The target was the phosphatase NudJ from Rhodobacterales.

Target sequence: MTSRHSAFLDVIRVTARAVIWRDGKLLVQVKRAADGRIYLGLPGGRLEPGETLADAACREAWEETGARVTAPELVRVAEIYKSRPEGLRHQVEHLFVCHVDDTYVPQMGKQPDSKQIGVRWADPVTEAALFDPPYAALLSDKTAGMYQGVIQDETA

Starting minibinder sequence: MARKLSLEEKIEILEFYAEYVEENGGYSTPVDNQFLQEVLDTGREFDSFEEYRAAADEYRRQHQ

Predicted complex (target, then binder):
């Protein structure tokens, strides 16, 4: 048995997500897990060398949903401990509110995530349980602070 | 008039949508996404996947 520190993979993943609102709903990826479960995600992914976090959020929105966004503003930081076949992965999630032009229509981007099957507007209050990771609660609670700690803990 | 769907009703529609997308190559088109959005916004329900597929196919024809 390894210590808690050595059970985590050496690399901490730095990720950025785009939070795009319209009429009280969030732009989401519709995703299908390997077991068939449908869940919702926010556009986003791993920071690439040479990018700022804000750049990564905008790039991912474009790549995954075709959304050209502006004025990214950091609103939440959260952490995820994710169980992977190779070990525990520690992700630090940075959520940026971004703005898309009124003419944007939800669509698959040219480089969708591998689980992504669609893009739509979702109600973060009534559909909160579908979000994985559970971002919706962080975004609908206006009293929530910038740093949210560990929002998903798959360490067992 | 629009009807508010329960979470369970939304999940059923999303499962039909996922099956429709699978039949059509595994990625939705903009029209497929627009149909899903309209279904969820108006609270339209379907008794089966076959009903969903027929409606989605018709929507494609109308919005080409």

All structures and binding effects described here are model predictions, and experiments might show otherwise.

The first candidate carried Q37Y. Q37, in the binder's second helix, lay against target W121 and formed a hydrogen bond with its backbone. The mutation was predicted to leave the binder binding far less tightly, and the starting sequence remained the working design. No reliable pose was obtained, so the tyrosine's contacts were unknown. A bulky ring may have been unable to reproduce the glutamine's close approach to the target backbone.

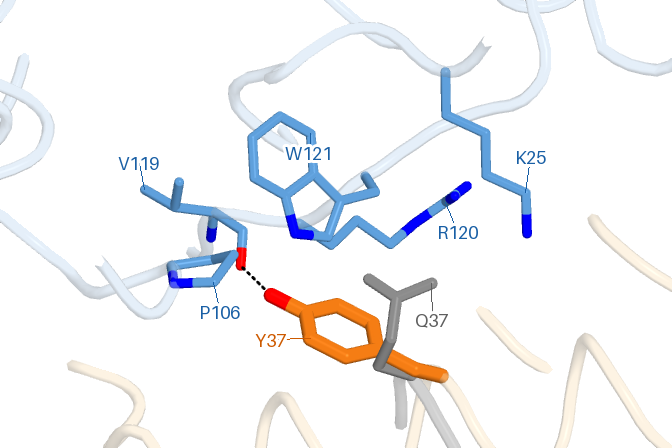
Q37Y near target K25, R120 and W121, with the old side chain in gray, the new one in orange and target residues in blue. Dashes in these pictures mark polar contacts in a single prediction; the text counts only contacts that most of the models share.

K10N altered the binder's first helix, where K10 formed a hydrogen bond with target T126 and both packing and a salt bridge with target E127. With K10N applied, predicted binding was reduced, and the mutation was dropped. N10 formed only a hydrogen bond with E127, while binder L7 gained contact with target A129. The short, neutral amide probably could not replace a lysine that reached both partners and complemented the glutamate's charge.

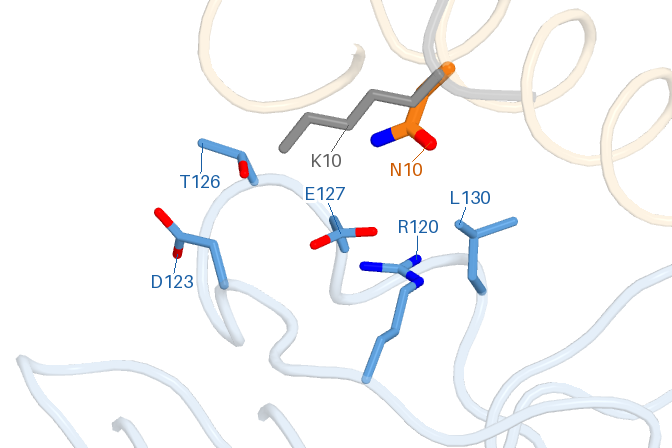
K10N beside target T126, E127 and L130.

N33R was tested next. N33, in the binder's second helix, only grazed target P106, Q107, M108, G118 and V119. When arginine was put there, computed affinity fell sharply, and the working design was unchanged. The complex could not be placed with confidence. Although the asparagine's contacts were light, it was close to several target residues at once, and the space may have been too confined for a long, charged side chain.

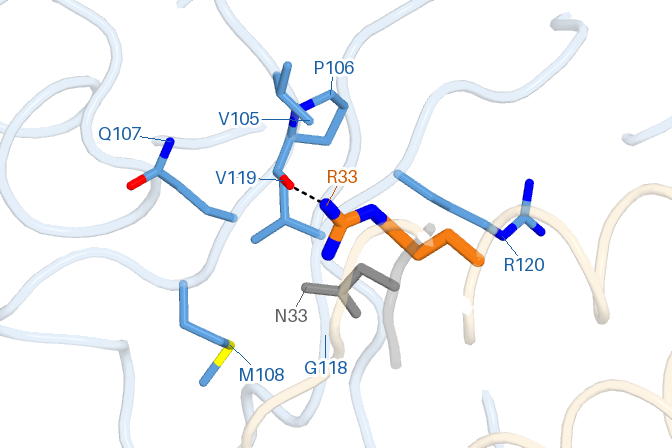
N33R among target P106, Q107, M108, G118 and V119.

K10R exchanged the binder lysine that bonded to target T126 and E127 for another basic residue. The prediction was that this left the binder holding the target much less tightly, and the candidate was set aside. It yielded no dependable pose. Positive charge alone was apparently insufficient, perhaps because the broad, planar guanidinium group could not adopt the geometry of lysine's compact amine.

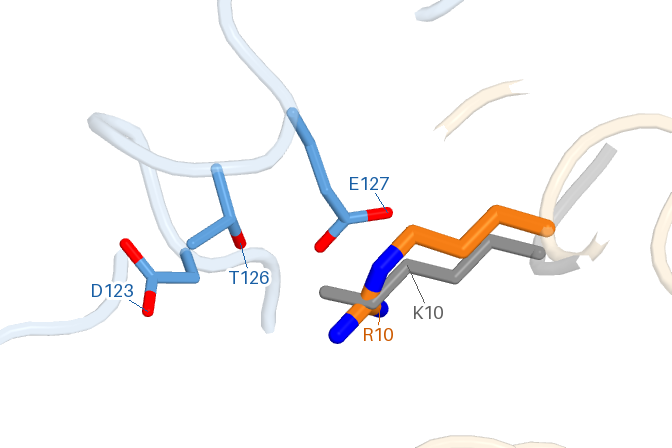
K10R near target D123, T126 and E127.

D41Q replaced an aspartate in the binder's second helix that formed a salt bridge with target K25. With this mutation applied, modelled binding was greatly reduced, so D41 was retained. The model did not settle on a convincing complex. Glutamine is longer and uncharged, and losing the attraction to K25 was a plausible cause.

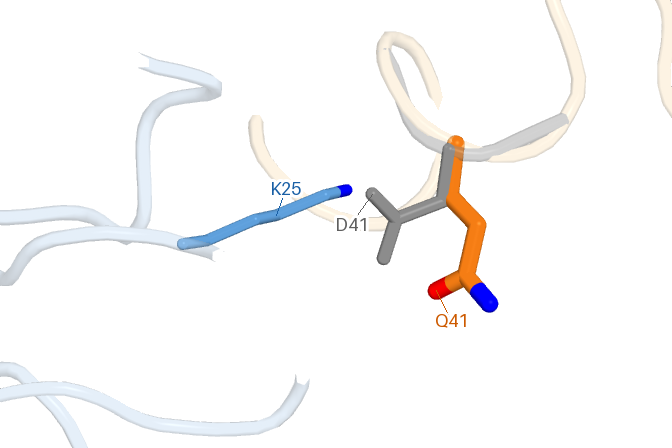
D41Q near target K25, with the variant overlaid on the earlier design's pose.

K10Y placed an aromatic residue at the binder position that engaged target T126 and E127. On its introduction, predicted affinity dropped steeply, and the starting sequence continued as the working design. No trustworthy arrangement of the two proteins emerged. Tyrosine has neither the charge nor the flexibility of lysine, and both may have mattered beside E127.

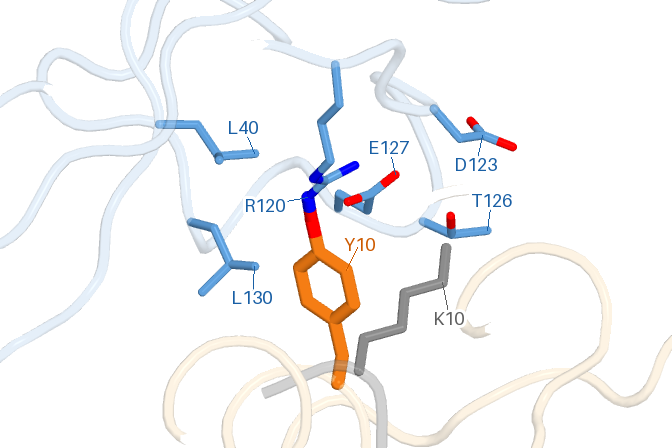
K10Y with the target's L40, R120, T126, E127 and L130.

Q62A lay in the binder's third helix, near the C-terminus, where Q62 had no persistent contact with the target. The mutation was predicted to leave the binder binding more tightly, and this candidate became the working design. A62 made no lasting contact either, so the interface did not explain the gain. Alanine favors helical structure, and an indirect effect on the binder's fold was possible.

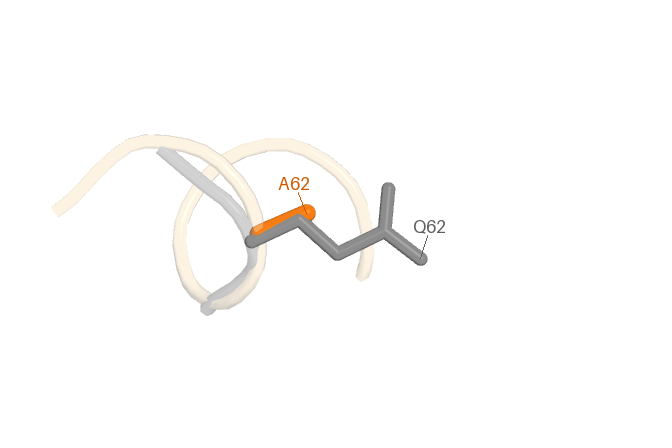
Q62A, with no target residue close enough to be drawn.

Q37E was made on the Q62A background, at the binder glutamine that rested on target W121 and bonded to its backbone. With Q37E applied, predicted binding was much weaker, and the mutation was discarded. E37 still formed a hydrogen bond with the W121 backbone, but packed against target R120 instead of W121. Glutamate has nearly the shape of glutamine, yet is charged and ordinarily cannot donate a hydrogen bond. Together with Q37Y, this suggested that the site needed both the dimensions and the neutral amide of glutamine, even with an arginine nearby.

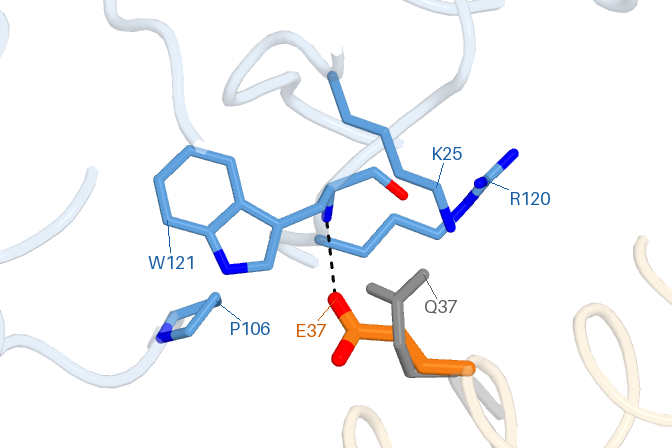
Q37E beside target R120 and W121.

L7I changed a residue near the start of the binder's first helix that packed against target L130. When isoleucine was put in, computed affinity fell, and leucine was kept. I7 also contacted L130, so no lost partner accounted for the result. Isoleucine branches closer to the backbone, which may have suited the helix or the surface of L130 less well.

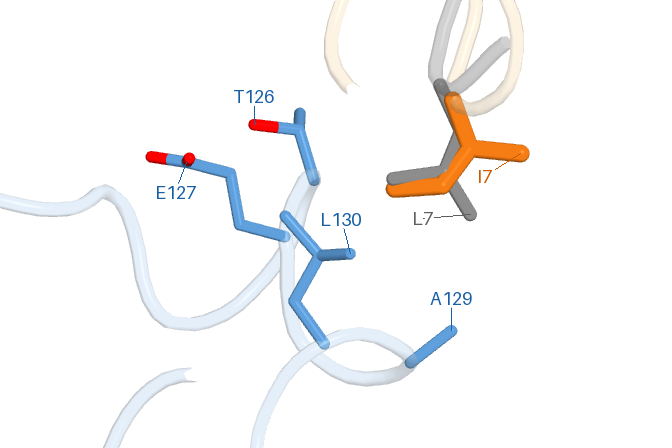
L7I near target A129 and L130.

V21L enlarged a residue in the binder's first helix that made only glancing contact with target I117. The binder was predicted to bind less tightly as a result, and the working design stayed as it was. L21 did pack against I117, but Y27, in the binder's loop, lost its contact with target P112. The added bulk may have shifted that loop, costing more than the new hydrophobic contact provided.

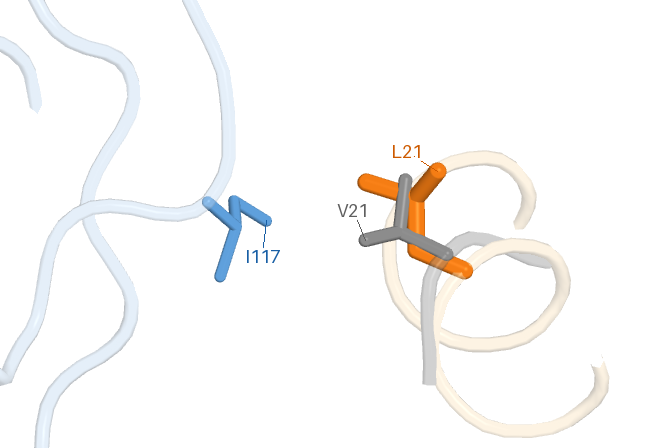
V21L beside target I117.

N33K replaced the binder asparagine that, in the working design, formed a hydrogen bond with the backbone of target V119. With lysine in place, modelled binding was severely reduced, and the candidate was not pursued. Its position on the target could not be established. Both long, basic replacements had now behaved alike, consistent with a tight site that suited a short, neutral side chain able to bond to the backbone.

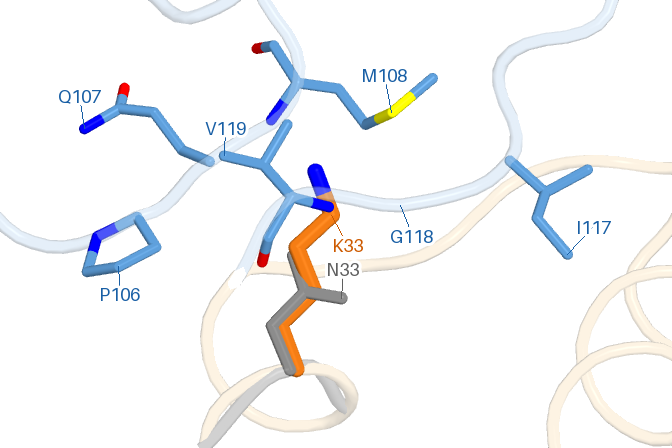
N33K near target M108, G118 and V119, with the variant overlaid on the earlier design's pose.

L7E introduced an acidic residue where the binder's leucine lay against target L130. When this mutation was put into the binder, predicted affinity fell a long way, and it was not carried forward. E7 no longer packed on L130 and only brushed target A129. A carboxylate is a poor partner for these nonpolar residues, which probably explained why the penalty exceeded that of isoleucine.

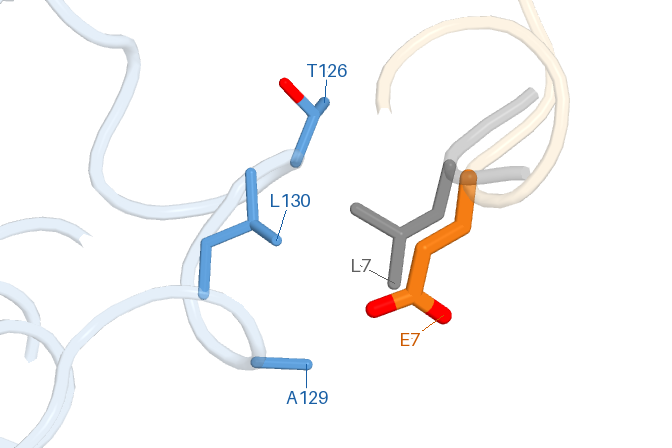
L7E near target T126, A129 and L130.

S28D altered the loop between the binder's first two helices. S28 formed two hydrogen bonds with the backbone of target I117, one through its own backbone. The mutation was predicted to leave binding far weaker, and serine was retained. D28 made neither bond and instead contacted target M108. Binder Y27 lost its packing on target M108 and P112, and binder Y17 exchanged contact with target V30 for G118. Binder K10 regained its salt bridge with target E127, which had lapsed in the working design, but this did not compensate. Replacing the small hydroxyl with a carboxylate appeared to have dislodged the loop.

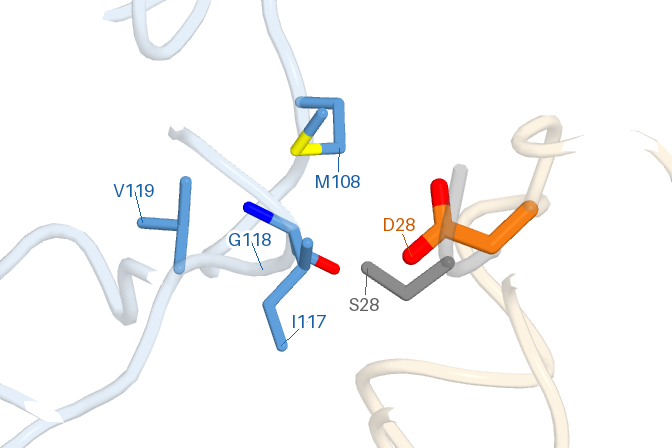
S28D near target M108, I117, G118 and V119.

E15V changed a glutamate in the binder's first helix that scarcely reached target I38. With E15V applied, predicted binding was essentially maintained, and the working design was not replaced. V15 was equally marginal in its contact with I38. The position was probably too peripheral for a small hydrophobic side chain to add useful packing.

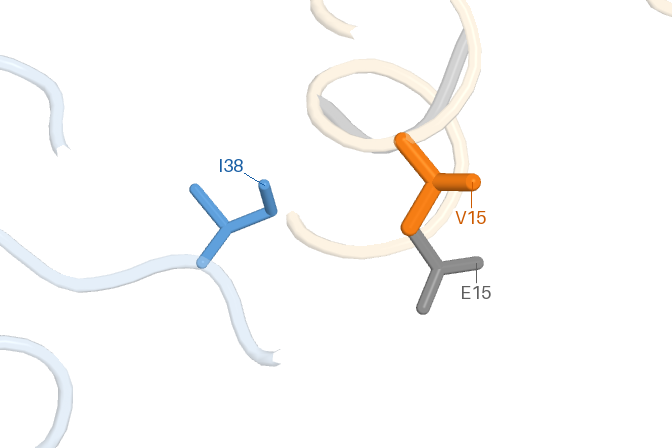
E15V near target I38.

Y17F removed the hydroxyl from a tyrosine in the binder's first helix that packed against target V30 and I117. When phenylalanine was put in, computed affinity rose markedly, and the candidate carrying Y17F + Q62A became the working design. F17 kept both contacts and added target G118. Elsewhere, binder Y27 gained a hydrogen bond to the backbone of target G109, binder P30 packed against target Q107, and the salt bridge between binder K10 and target E127 was restored. Binder S28 lost its backbone-to-backbone bond with I117 but kept the other.

The tyrosine had bonded to the I117 backbone in the starting design, but no longer did so after Q62A. Its hydroxyl may therefore have been a liability in a largely nonpolar site, and removing it may have let the ring and the nearby loop settle more favorably.

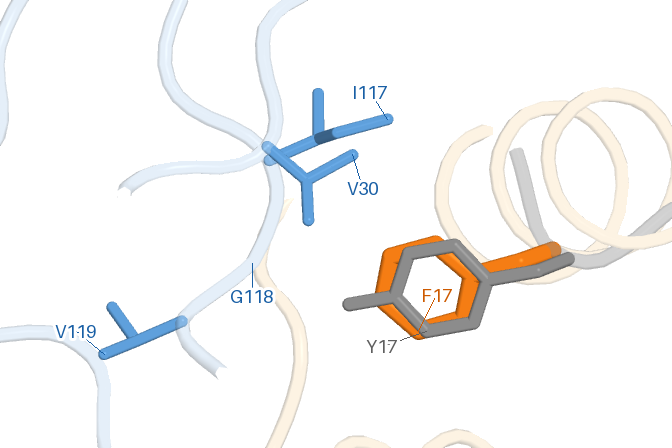
Y17F among target V30, I117, G118 and V119.

L7Y was made on the Y17F + Q62A background, replacing the binder leucine that contacted target L130. It was predicted to leave the binder less tightly bound, and was rejected. Y7 packed against both target A129 and L130, but two hydrogen bonds disappeared: binder K10 to target T126, and binder Y27 to the backbone of target G109. The larger ring may have displaced the binder enough to disturb them. Taken with L7I and L7E, this suggested a preference for the shape of leucine as well as its hydrophobicity.

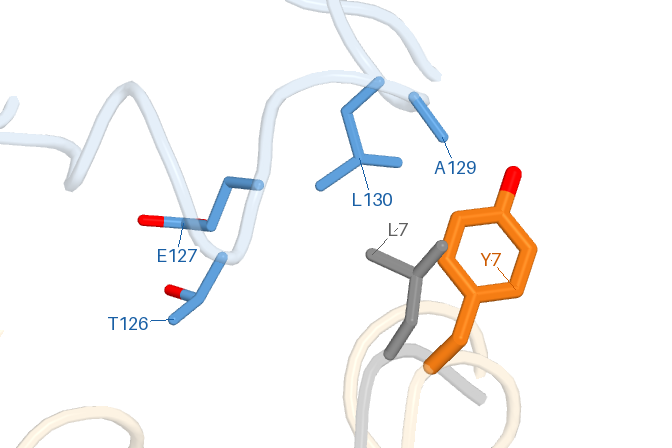
L7Y beside target T126, E127, A129 and L130.

K10Y was tested again in this working design, where binder K10 had its hydrogen bond to target T126 and its packing and salt bridge with target E127. With the mutation applied, modelled binding was reduced, and lysine was kept. This time a pose was obtained, in which Y10 packed against target T126, E127 and L130 but made neither polar interaction. The rest of the interface may have tolerated the change better than before, yet ring packing apparently did not make up for the missing amine.

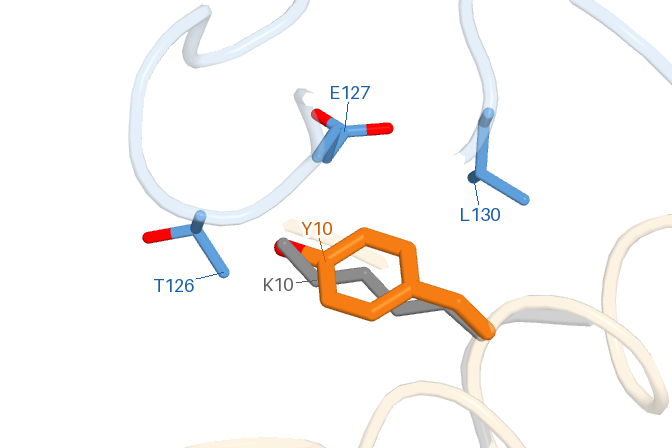
K10Y near target T126, E127 and L130.

The best design overall carried Y17F + Q62A. It had a confidently modelled interface and was predicted to bind far better than the starting design.

Final sequence: MARKLSLEEKIEILEFFAEYVEENGGYSTPVDNQFLQEVLDTGREFDSFEEYRAAADEYRRAHQ

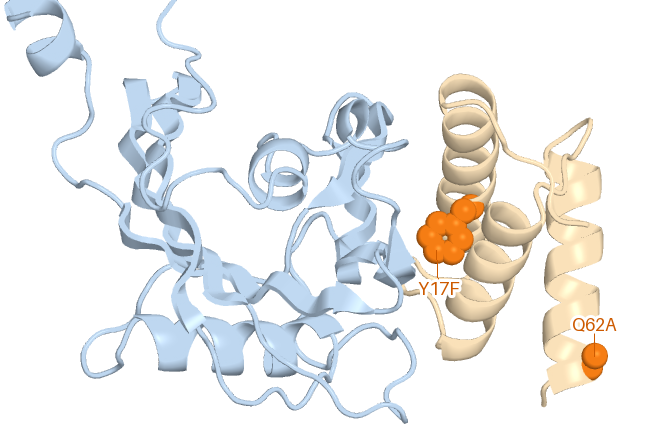
The whole final complex, with the target in pale blue, the binder in pale orange and the side chains that differ from the start as orange spheres.

For this target, the predictions favored a first helix that presented nonpolar side chains of closely matched shape: leucine at binder position 7 against target L130, and phenylalanine at position 17 against target V30, I117 and G118. They also favored lysine at position 10 for target T126 and E127, over asparagine, arginine or tyrosine. In the loop, serine at binder position 28 bonded to the target's I117 backbone, while binder Y27 engaged target M108, G109 and P112. In the second helix, the preferred binder residues were the neutral amides N33 and Q37, for the backbones of target V119 and W121, and the acidic D41, for target K25.

Other contacts were present but were not tested by mutation. Binder I11 met target L130, L14 met target I38, A18 and E22 met target R32, P30 met target Q107, Q34 met target V105, and L36 and L40 flanked target R120.

The predictions disfavored acidic residues at binder positions 7, 28 and 37, long basic residues at 33, loss of the charge at 41, and added bulk at 7, 21 and 37. Position 15 tolerated valine, and alanine was favored at 62, away from the interface. Extra packing brought no predicted benefit when it came at the expense of existing hydrogen bonds or loop contacts.